Side-chain changes in a minibinder against a Flavobacteriaceae tetratricopeptide repeat protein

The target was a tetratricopeptide repeat-containing protein from Flavobacteriaceae.

Target sequence: MNSRIAQLQEFLEEDSNDSFLKYALALEYVLVKENDLARDCFLKLINDDINYLASYYQLGKLYESLDEVEKAIEIYRKGIEIAKKTDNKKTQLELQEACNALLGIDEDGFL

Starting binder: MLEELEKLPELERAVVAFIYAVAEVKGVEPEDFKIEDYKSLTKEEKEEALESHWEILREVEERERRRR

Co-folded model of the target and the binder:
């Protein structure tokens, strides 16, 4: 068992609503290639904290790595919508860039 | 740091960049990072670490784009 994952799970037992710790846990699952656990962790985080925009980006990247391109586009678009509503231009642009890359829109001017 | 991150697979890069972001906010070297550092951050430090995480990832992606 990965000791970092076990420690993060223990921390979350003490502070179950900490989105930062949930995000860290999801990333640890990514690192150890527990893709199903990582996905479920990001989805739960989004459900519990819909405005935690980093989750949309990382879940989108996870879906890309699994060749689930349609799901990646969907989650990026959802994150873009939230970023617009919360006036977070920086994150909006990052999510849009990731989404555009999947749609074949290249910022360098060549496709 | 950015050069090393560029060499990692994209998903692993995200995790390592997050460790770098937290270490920076804590004022420790990345090699001294401990999992307890995630828990010990204040609310404000957690927000700073998340912002730093975004900044690091954006910078790496920009370097890759320029280098081809």
């Amino acid at each position: 068992m990965n000791s970092r994952i076990a420690q993060l799970q223990e921390f979350l037992e003490e502070d179950s609503n900490d989105s930062f710790l949930k995000y860290a846990l999801a990333l640890e699952y990514v690192l150890v290639k527990e893709n199903d656990l990582a996905r479920d962790c990001f989805l739960k985080l989004i459900n519990d904290d819909i405005n935690y925009l980093a989750s949309y980006y990382q879940l989108g990247k996870l879906y890309e790595s699994l060749d689930e391109v349609e799901k990646a586009i969907e989650i990026y678009r959802k994150g873009i919508e939230i970023a617009k509503k919360t006036d977070n231009k920086k994150t909006q642009l990052e999510l849009q860039e990731a989404c555009n890359a999947l749609l074949g829109i290249d910022e360098d001017g060549f496709l | 740091m950015l050069e090393e991150l560029e060499k990692l697979p994209e998903l692993e890069r995200a995790v390592v960049a997050f460790i770098y972001a937290v270490a920076e906010v804590k004022g420790v070297e990345p090699e001294d990072f401990k999992i307890e550092d995630y828990k010990s951050l204040t609310k404000e430090e957690k927000e700073e670490a998340l912002e730093s995480h975004w900044e690091i990832l954006r910078e790496v992606e920009e370097r890759e784009r320029r280098r081809r």

Every structure and binding outcome here was predicted by computer, and none was measured.

Step 1 was L11E+W54L. Binder L11 had touched target V30, K61, L62 and S65, and W54 had rested against target A54, Y57, T91 and E94. The pair yielded a binder predicted to grip more firmly than the start, and it became the incumbent. E11 formed a salt bridge with target K33, while L54 kept only A54 and Y57. Either the new charge pair or the more compact hydrophobe could have helped.

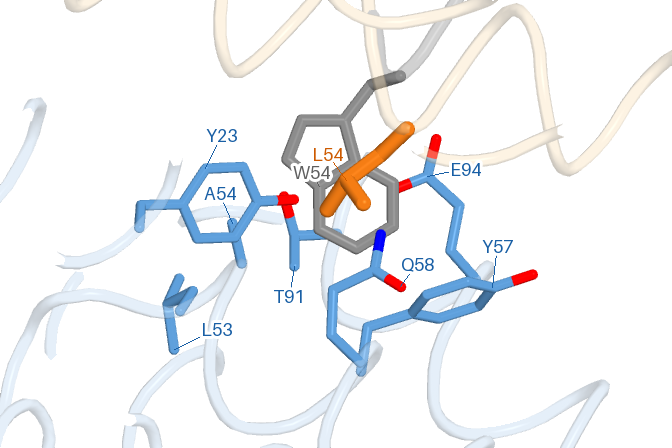
W54L near target A54, Y57, T91 and E94, with the old side chain gray, the new one orange and target residues blue. These views use one predicted model apiece and draw its polar contacts as dashes; the text goes by what most predictions agree on, which may be fewer bonds.

Step 2 was F18K+K46H. Binder F18 had sat among target F20, Y23, A24 and L27, and K46 had paired with target D18. With these changes, the modelled binder held far less firmly than the incumbent. K18 kept the same neighbours, and H46 traded the salt bridge for a hydrogen bond to target Y52. Putting a charge into that hydrophobic patch was probably costly.

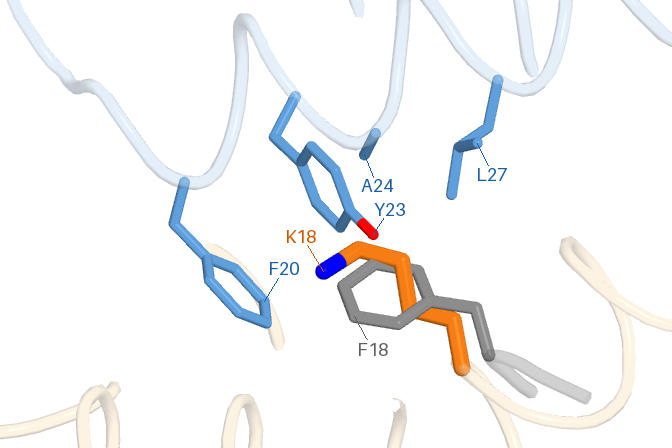
F18K among target F20, Y23, A24 and L27.

Step 3 was I35Q+H53L. Binder I35 had contacted target R4, Q7, L8 and F11, and H53 had hydrogen-bonded to target Y23. Carrying both changes, the predicted complex appeared far less stable. Q35 bonded to the R4 backbone but left L8, and L53 could not hydrogen-bond to Y23. Each site plausibly got the opposite of its preferred polarity.

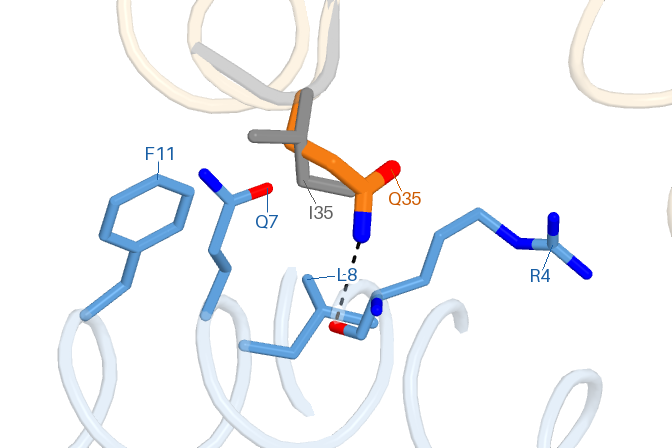
I35Q beside target R4, Q7, L8 and F11.

Step 4, L50G+L57D, replaced leucines that had lain against target F20, Y23 and Y52 (L50) and target Y57 (L57). It yielded a binder expected to grip less firmly. G50 only grazed target A54, and D57 hydrogen-bonded to Y57. Lost hydrophobic cover or glycine loosening the helix could explain the drop.

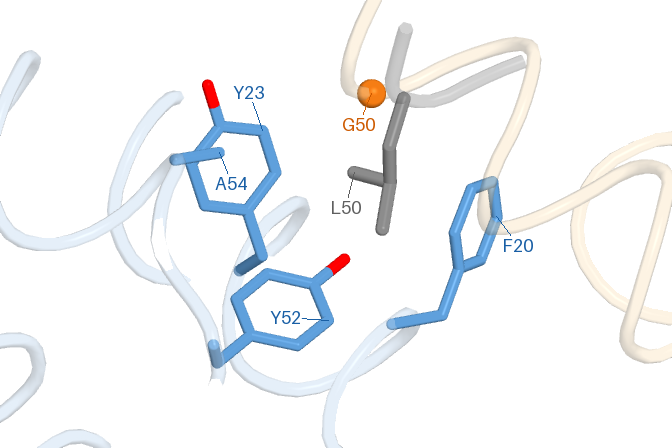
L50G near target F20, Y23, Y52 and A54.

Step 5 was I19T+K39P. Binder I19 had made no lasting target contact, whereas K39 had touched target F11 and L21 and paired with E14. With both changes, the binder held about as firmly in the prediction, and the incumbent stayed. T19 remained off the interface, and P39 kept F11 and L21, so the salt bridge seemed dispensable in this combination.

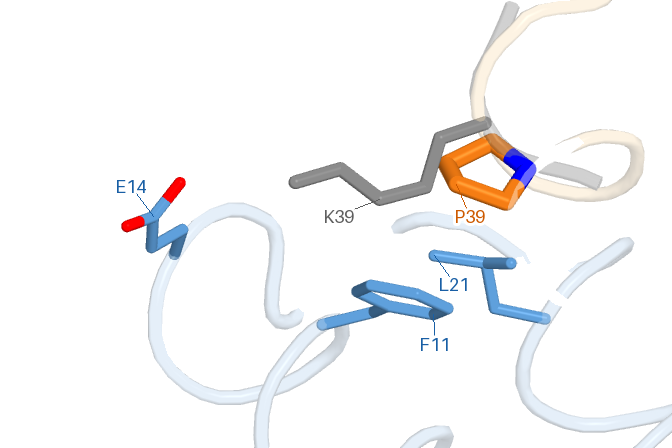
K39P beside target F11, E14 and L21.

Step 6 was Y38M+L50A. Binder Y38 had met target L8, F20 and A24, and L50 had met target F20, Y23 and Y52. The computed complex appeared about as stable as the incumbent, which was retained. M38 lost L8, and A50 just brushed target Y52 and A54. Bulk at position 50 thus looked optional, pointing to glycine or D57 as the trouble in step 4.

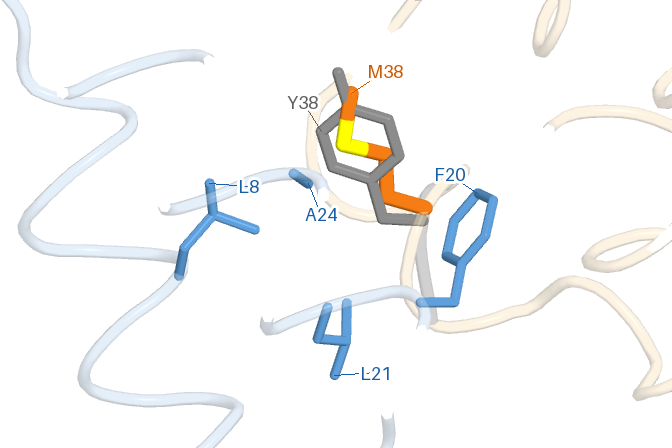
Y38M near target L8, F20, L21 and A24.

Step 7 was F18Y+I35V. Binder F18 had occupied the patch around target F20 and Y23, and I35 the one around L8 and F11. The result was a binder predicted to grip less firmly. Both residues kept their partners and Y18 added a hydrogen bond to the F20 backbone, but binder L50 lost F20 and H53 lost target L27. The hydroxyl may have disturbed nearby packing, or valine may have underfilled its site.

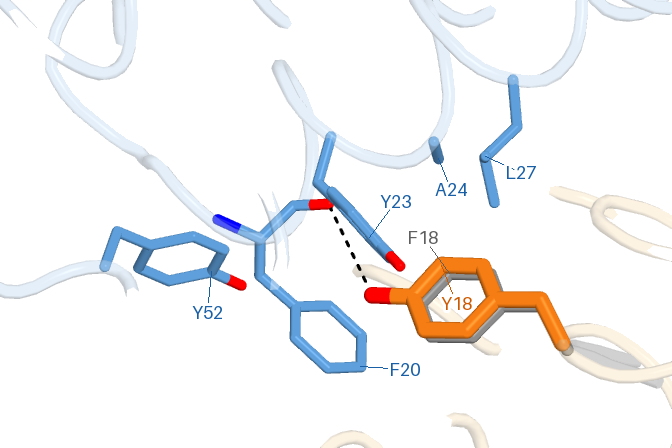
F18Y among target F20, Y23, A24 and L27.

Step 8 was K39L+L54M. Binder K39 had paired with target E14, and L54 had leaned on target A54 and Y57. With these changes, the modelled binder held less firmly. L39 lost the salt bridge, and M54 additionally reached target E94. Since step 5 had tolerated losing that bridge, methionine's flexibility may have contributed.

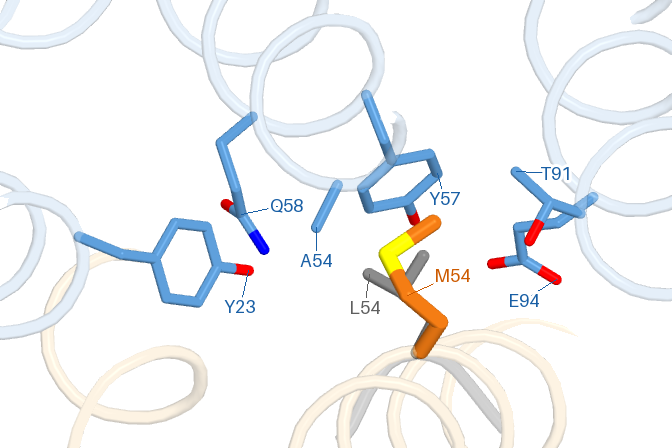
L54M near target A54, Y57 and E94.

Step 9 was H53Q+E62R. Binder H53 had bonded to target Y23 and touched L27, while E62 had lacked a regular partner. Carrying this pair, the predicted complex appeared more stable, and the design became the incumbent. Q53 preserved the Y23 hydrogen bond, and R62 formed a salt bridge with target E97. Reversing a charge near that acidic residue was a likely benefit, though neither change was tested alone.

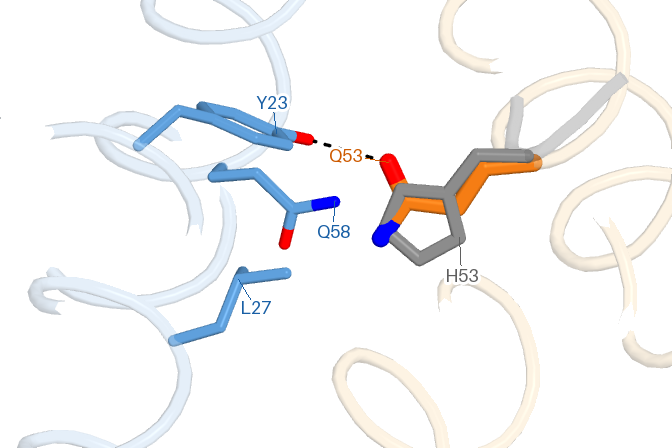
H53Q beside target Y23, L27 and Q58.

Step 10 was A14P+V16A. Binder A14 had skimmed target L27 and Q58, and V16 had made no consistent contact. The changes yielded a binder expected to grip more firmly, and both were carried forward. The new residues were no more engaged than the old, but binder V15 regained target L27 and E28, and binder L54 regained target A54. A small shift in how the helices sat may have been responsible.

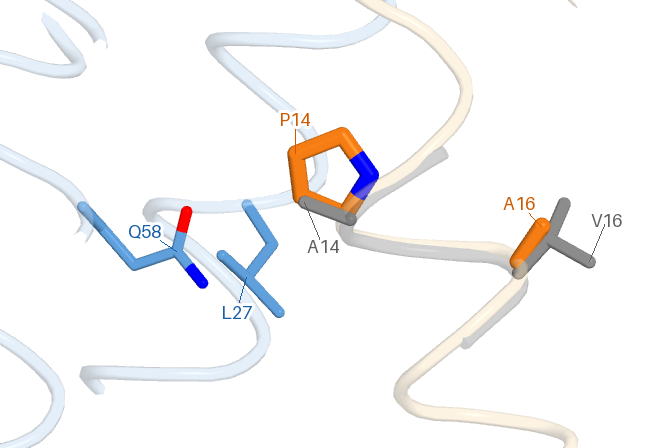
A14P+V16A, shown with target L27 and Q58.

Step 11 was L54R+L57V. Both binder leucines had rested on target Y57, with L54 also touching target A54. With the pair replaced, the binder was predicted to hold far less firmly. R54 turned to target T91 and E94, making a hydrogen bond and a salt bridge, while V57 scarcely reached Y57. Those polar contacts apparently could not make up for uncovering the tyrosine.

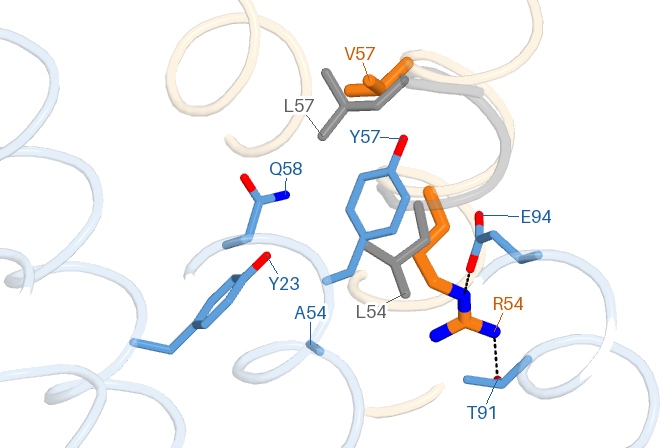
L54R+L57V near target A54, Y57, T91 and E94.

Step 12 was K39A+E64L. Binder K39 had contacted target F11 and E14, and E64 had been off the interface. Carrying these changes, the modelled complex appeared less stable. A39 kept only F11, L64 found no partner, and binder R58 lost its hydrogen bond to target Y57. Losing the E14 bridge or that bond could have mattered.

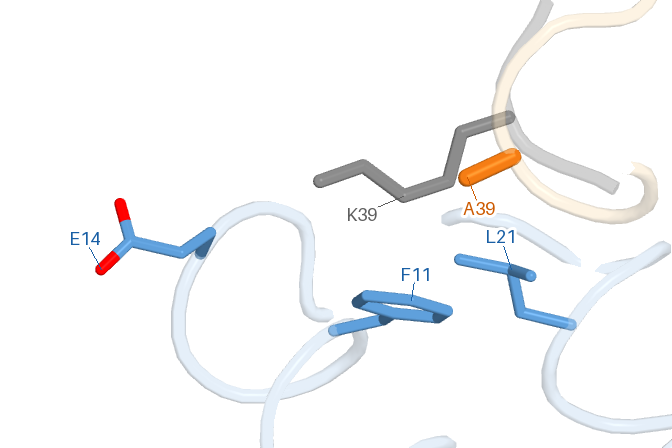
K39A beside target F11, E14 and L21.

Step 13, K39A+R67K, again removed the partner of target E14, now alongside an arginine with no regular target contact. It yielded a binder computed to grip less firmly. K67 stayed unengaged, A39 kept F11, and binder R58 again left target Y57. The repeat suggested that the shared K39A was the cause.

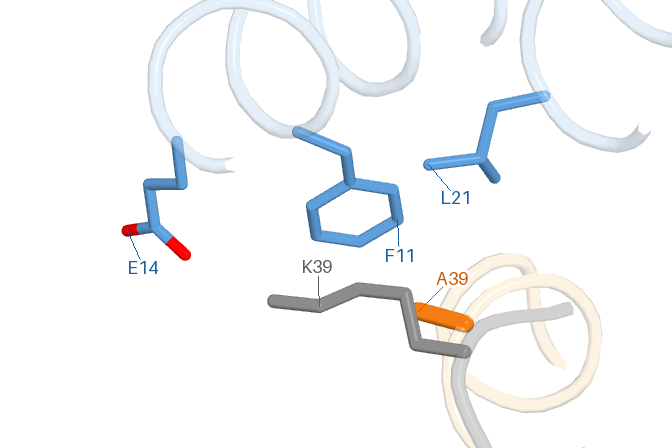
K39A with target F11, E14 and L21 around it.

Step 14 was L50W+R58Y. Binder L50 had touched target F20, Y23 and Y52, and R58 had bonded to target Y57 and paired with E97. With both aromatics, the modelled binder held about as firmly, so the incumbent stood. W50 lay against target Y52, L53 and A54, and Y58 hydrogen-bonded to E97, which lost its bridge to binder R62. Gains and losses may have cancelled.

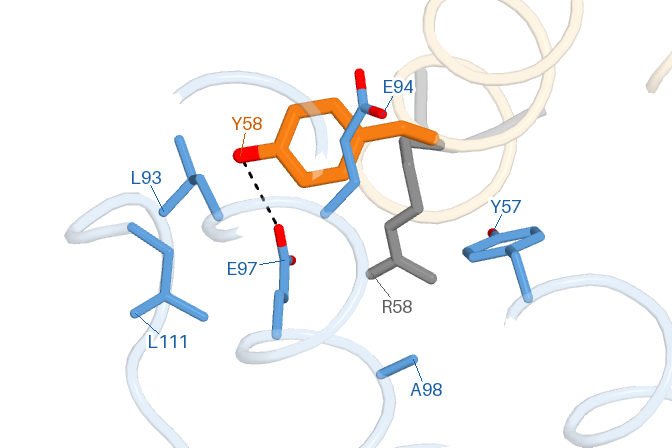
R58Y near target Y57, E94, E97 and A98.

Step 15 was Q53E+R65M. Binder Q53 had bonded to target Y23, and R65 had grazed target A101. The predicted complex appeared about as stable as the incumbent, and neither change was kept. E53 bonded to both target Y23 and Q58, and M65 settled on A101. Glutamate probably did much the same job as the similarly shaped glutamine.

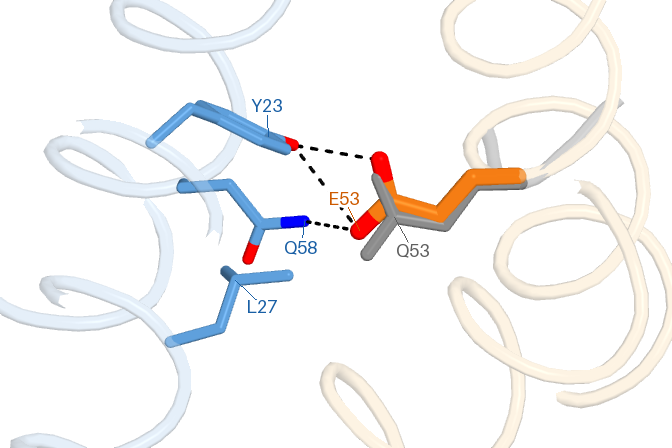
Q53E beside target Y23, L27 and Q58.

Step 16 was K34L+K39P. Binder K34 had sat in a loop without steady contact, while K39 had bridged to target E14. The pair yielded a binder predicted to grip less firmly. L34 gained nothing, P39 touched target F11 and L21 without the bridge, and binder R58 lost its bond to target Y57. Given step 5, the cost of K39P seemed to depend on context, unless K34L was responsible.

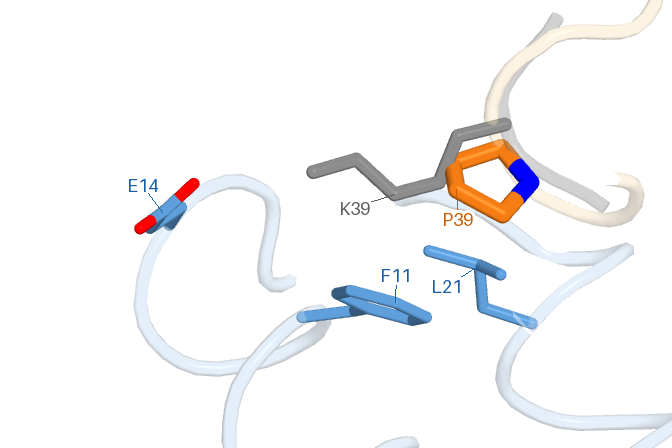
K39P near target F11, E14 and L21.

Step 17 was L57F+R65W. Binder L57 had lain on target Y57, and R65 had brushed target A101. With these changes, the binder was expected to hold less firmly. F57 added target K61 and W65 made no lasting contact, while binder L54 lost target A54 and R58 lost its Y57 bond. The larger ring at 57 may have crowded its neighbours.

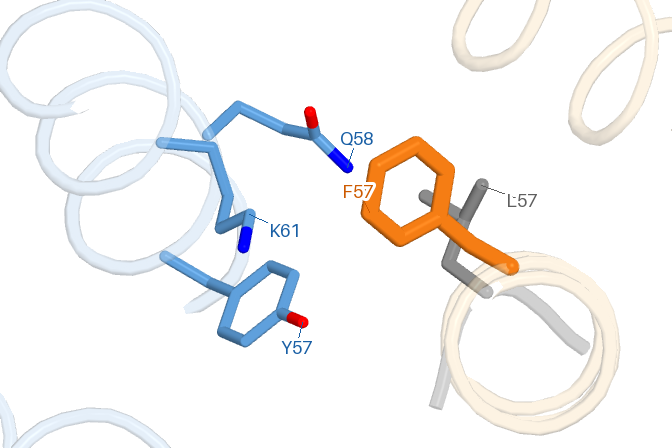
L57F beside target Y57, Q58 and K61.

Step 18 was P14E+L57K. Binder P14 had lightly touched target L27 and Q58, and L57 had covered target Y57. Carrying both new charges, the computed complex appeared far less stable. E14 hydrogen-bonded to Q58, but K57 hardly met Y57, and binder E11 and V15 lost some packing. Weaker hydrophobic contact with Y57 was again a plausible contributor.

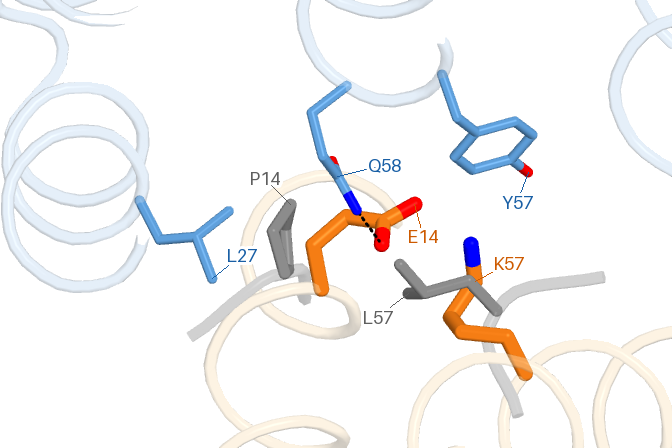
P14E+L57K near target L27, Y57 and Q58.

Step 19 was V15I+Q53Y. Binder V15 had nestled against target L27, E28 and L31, and Q53 had bonded to target Y23. The changes yielded a binder predicted to grip far less firmly. Both new residues kept those contacts, which therefore did not explain the drop. Extra bulk may have nudged the helices, since binder E11 lost target V30 and L50 lost target F20.

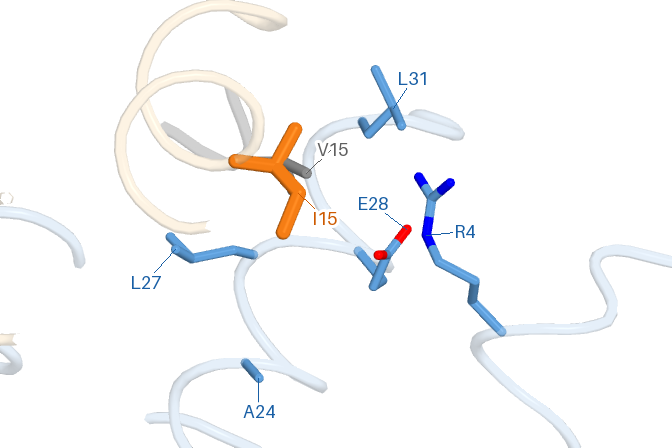
V15I beside target L27, E28 and L31.

The best design overall was the incumbent from step 10, carrying L11E+A14P+V16A+H53Q+W54L+E62R. It was predicted to bind far better than the start, with a confidently modelled interface.

Final binder: MLEELEKLPEEERPVAAFIYAVAEVKGVEPEDFKIEDYKSLTKEEKEEALESQLEILREVERRERRRR

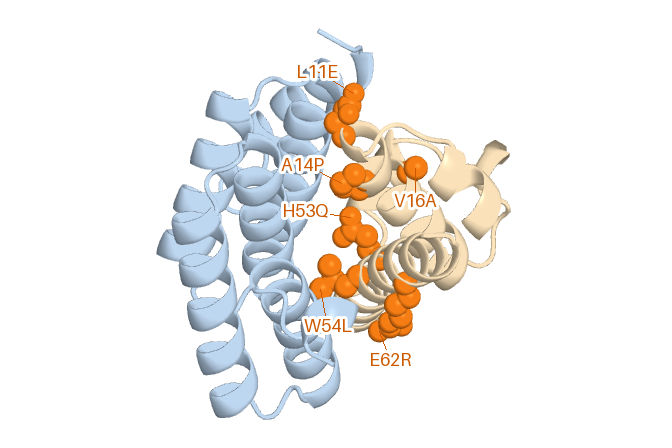
The whole final complex, with the target pale blue, the binder pale orange and side chains that differ from the start as orange spheres.

Because changes came in pairs, preferences at single positions remained inferences. The predictions favored a closely fitted hydrophobic core: binder F18 against target F20, Y23, A24 and L27, binder I35 against target L8 and F11, binder V15 against target L27 and L31, and leucines at binder positions 54 and 57 over target Y57. They also favored a modestly sized hydrogen-bonding residue at binder position 53, such as glutamine or glutamate, for target Y23. Around that core, the preferred design paired binder E11, K39, K46 and R62 with target K33, E14, D18 and E97, respectively.

Binder positions 38, 50 and 58 appeared more forgiving. The predictions argued against charge at 18, 54 or 57, a polar or smaller residue at 35, glycine at 50, and extra bulk at 15, 53 or 57. New hydrogen bonds or salt bridges generally did not compensate for disturbed hydrophobic packing.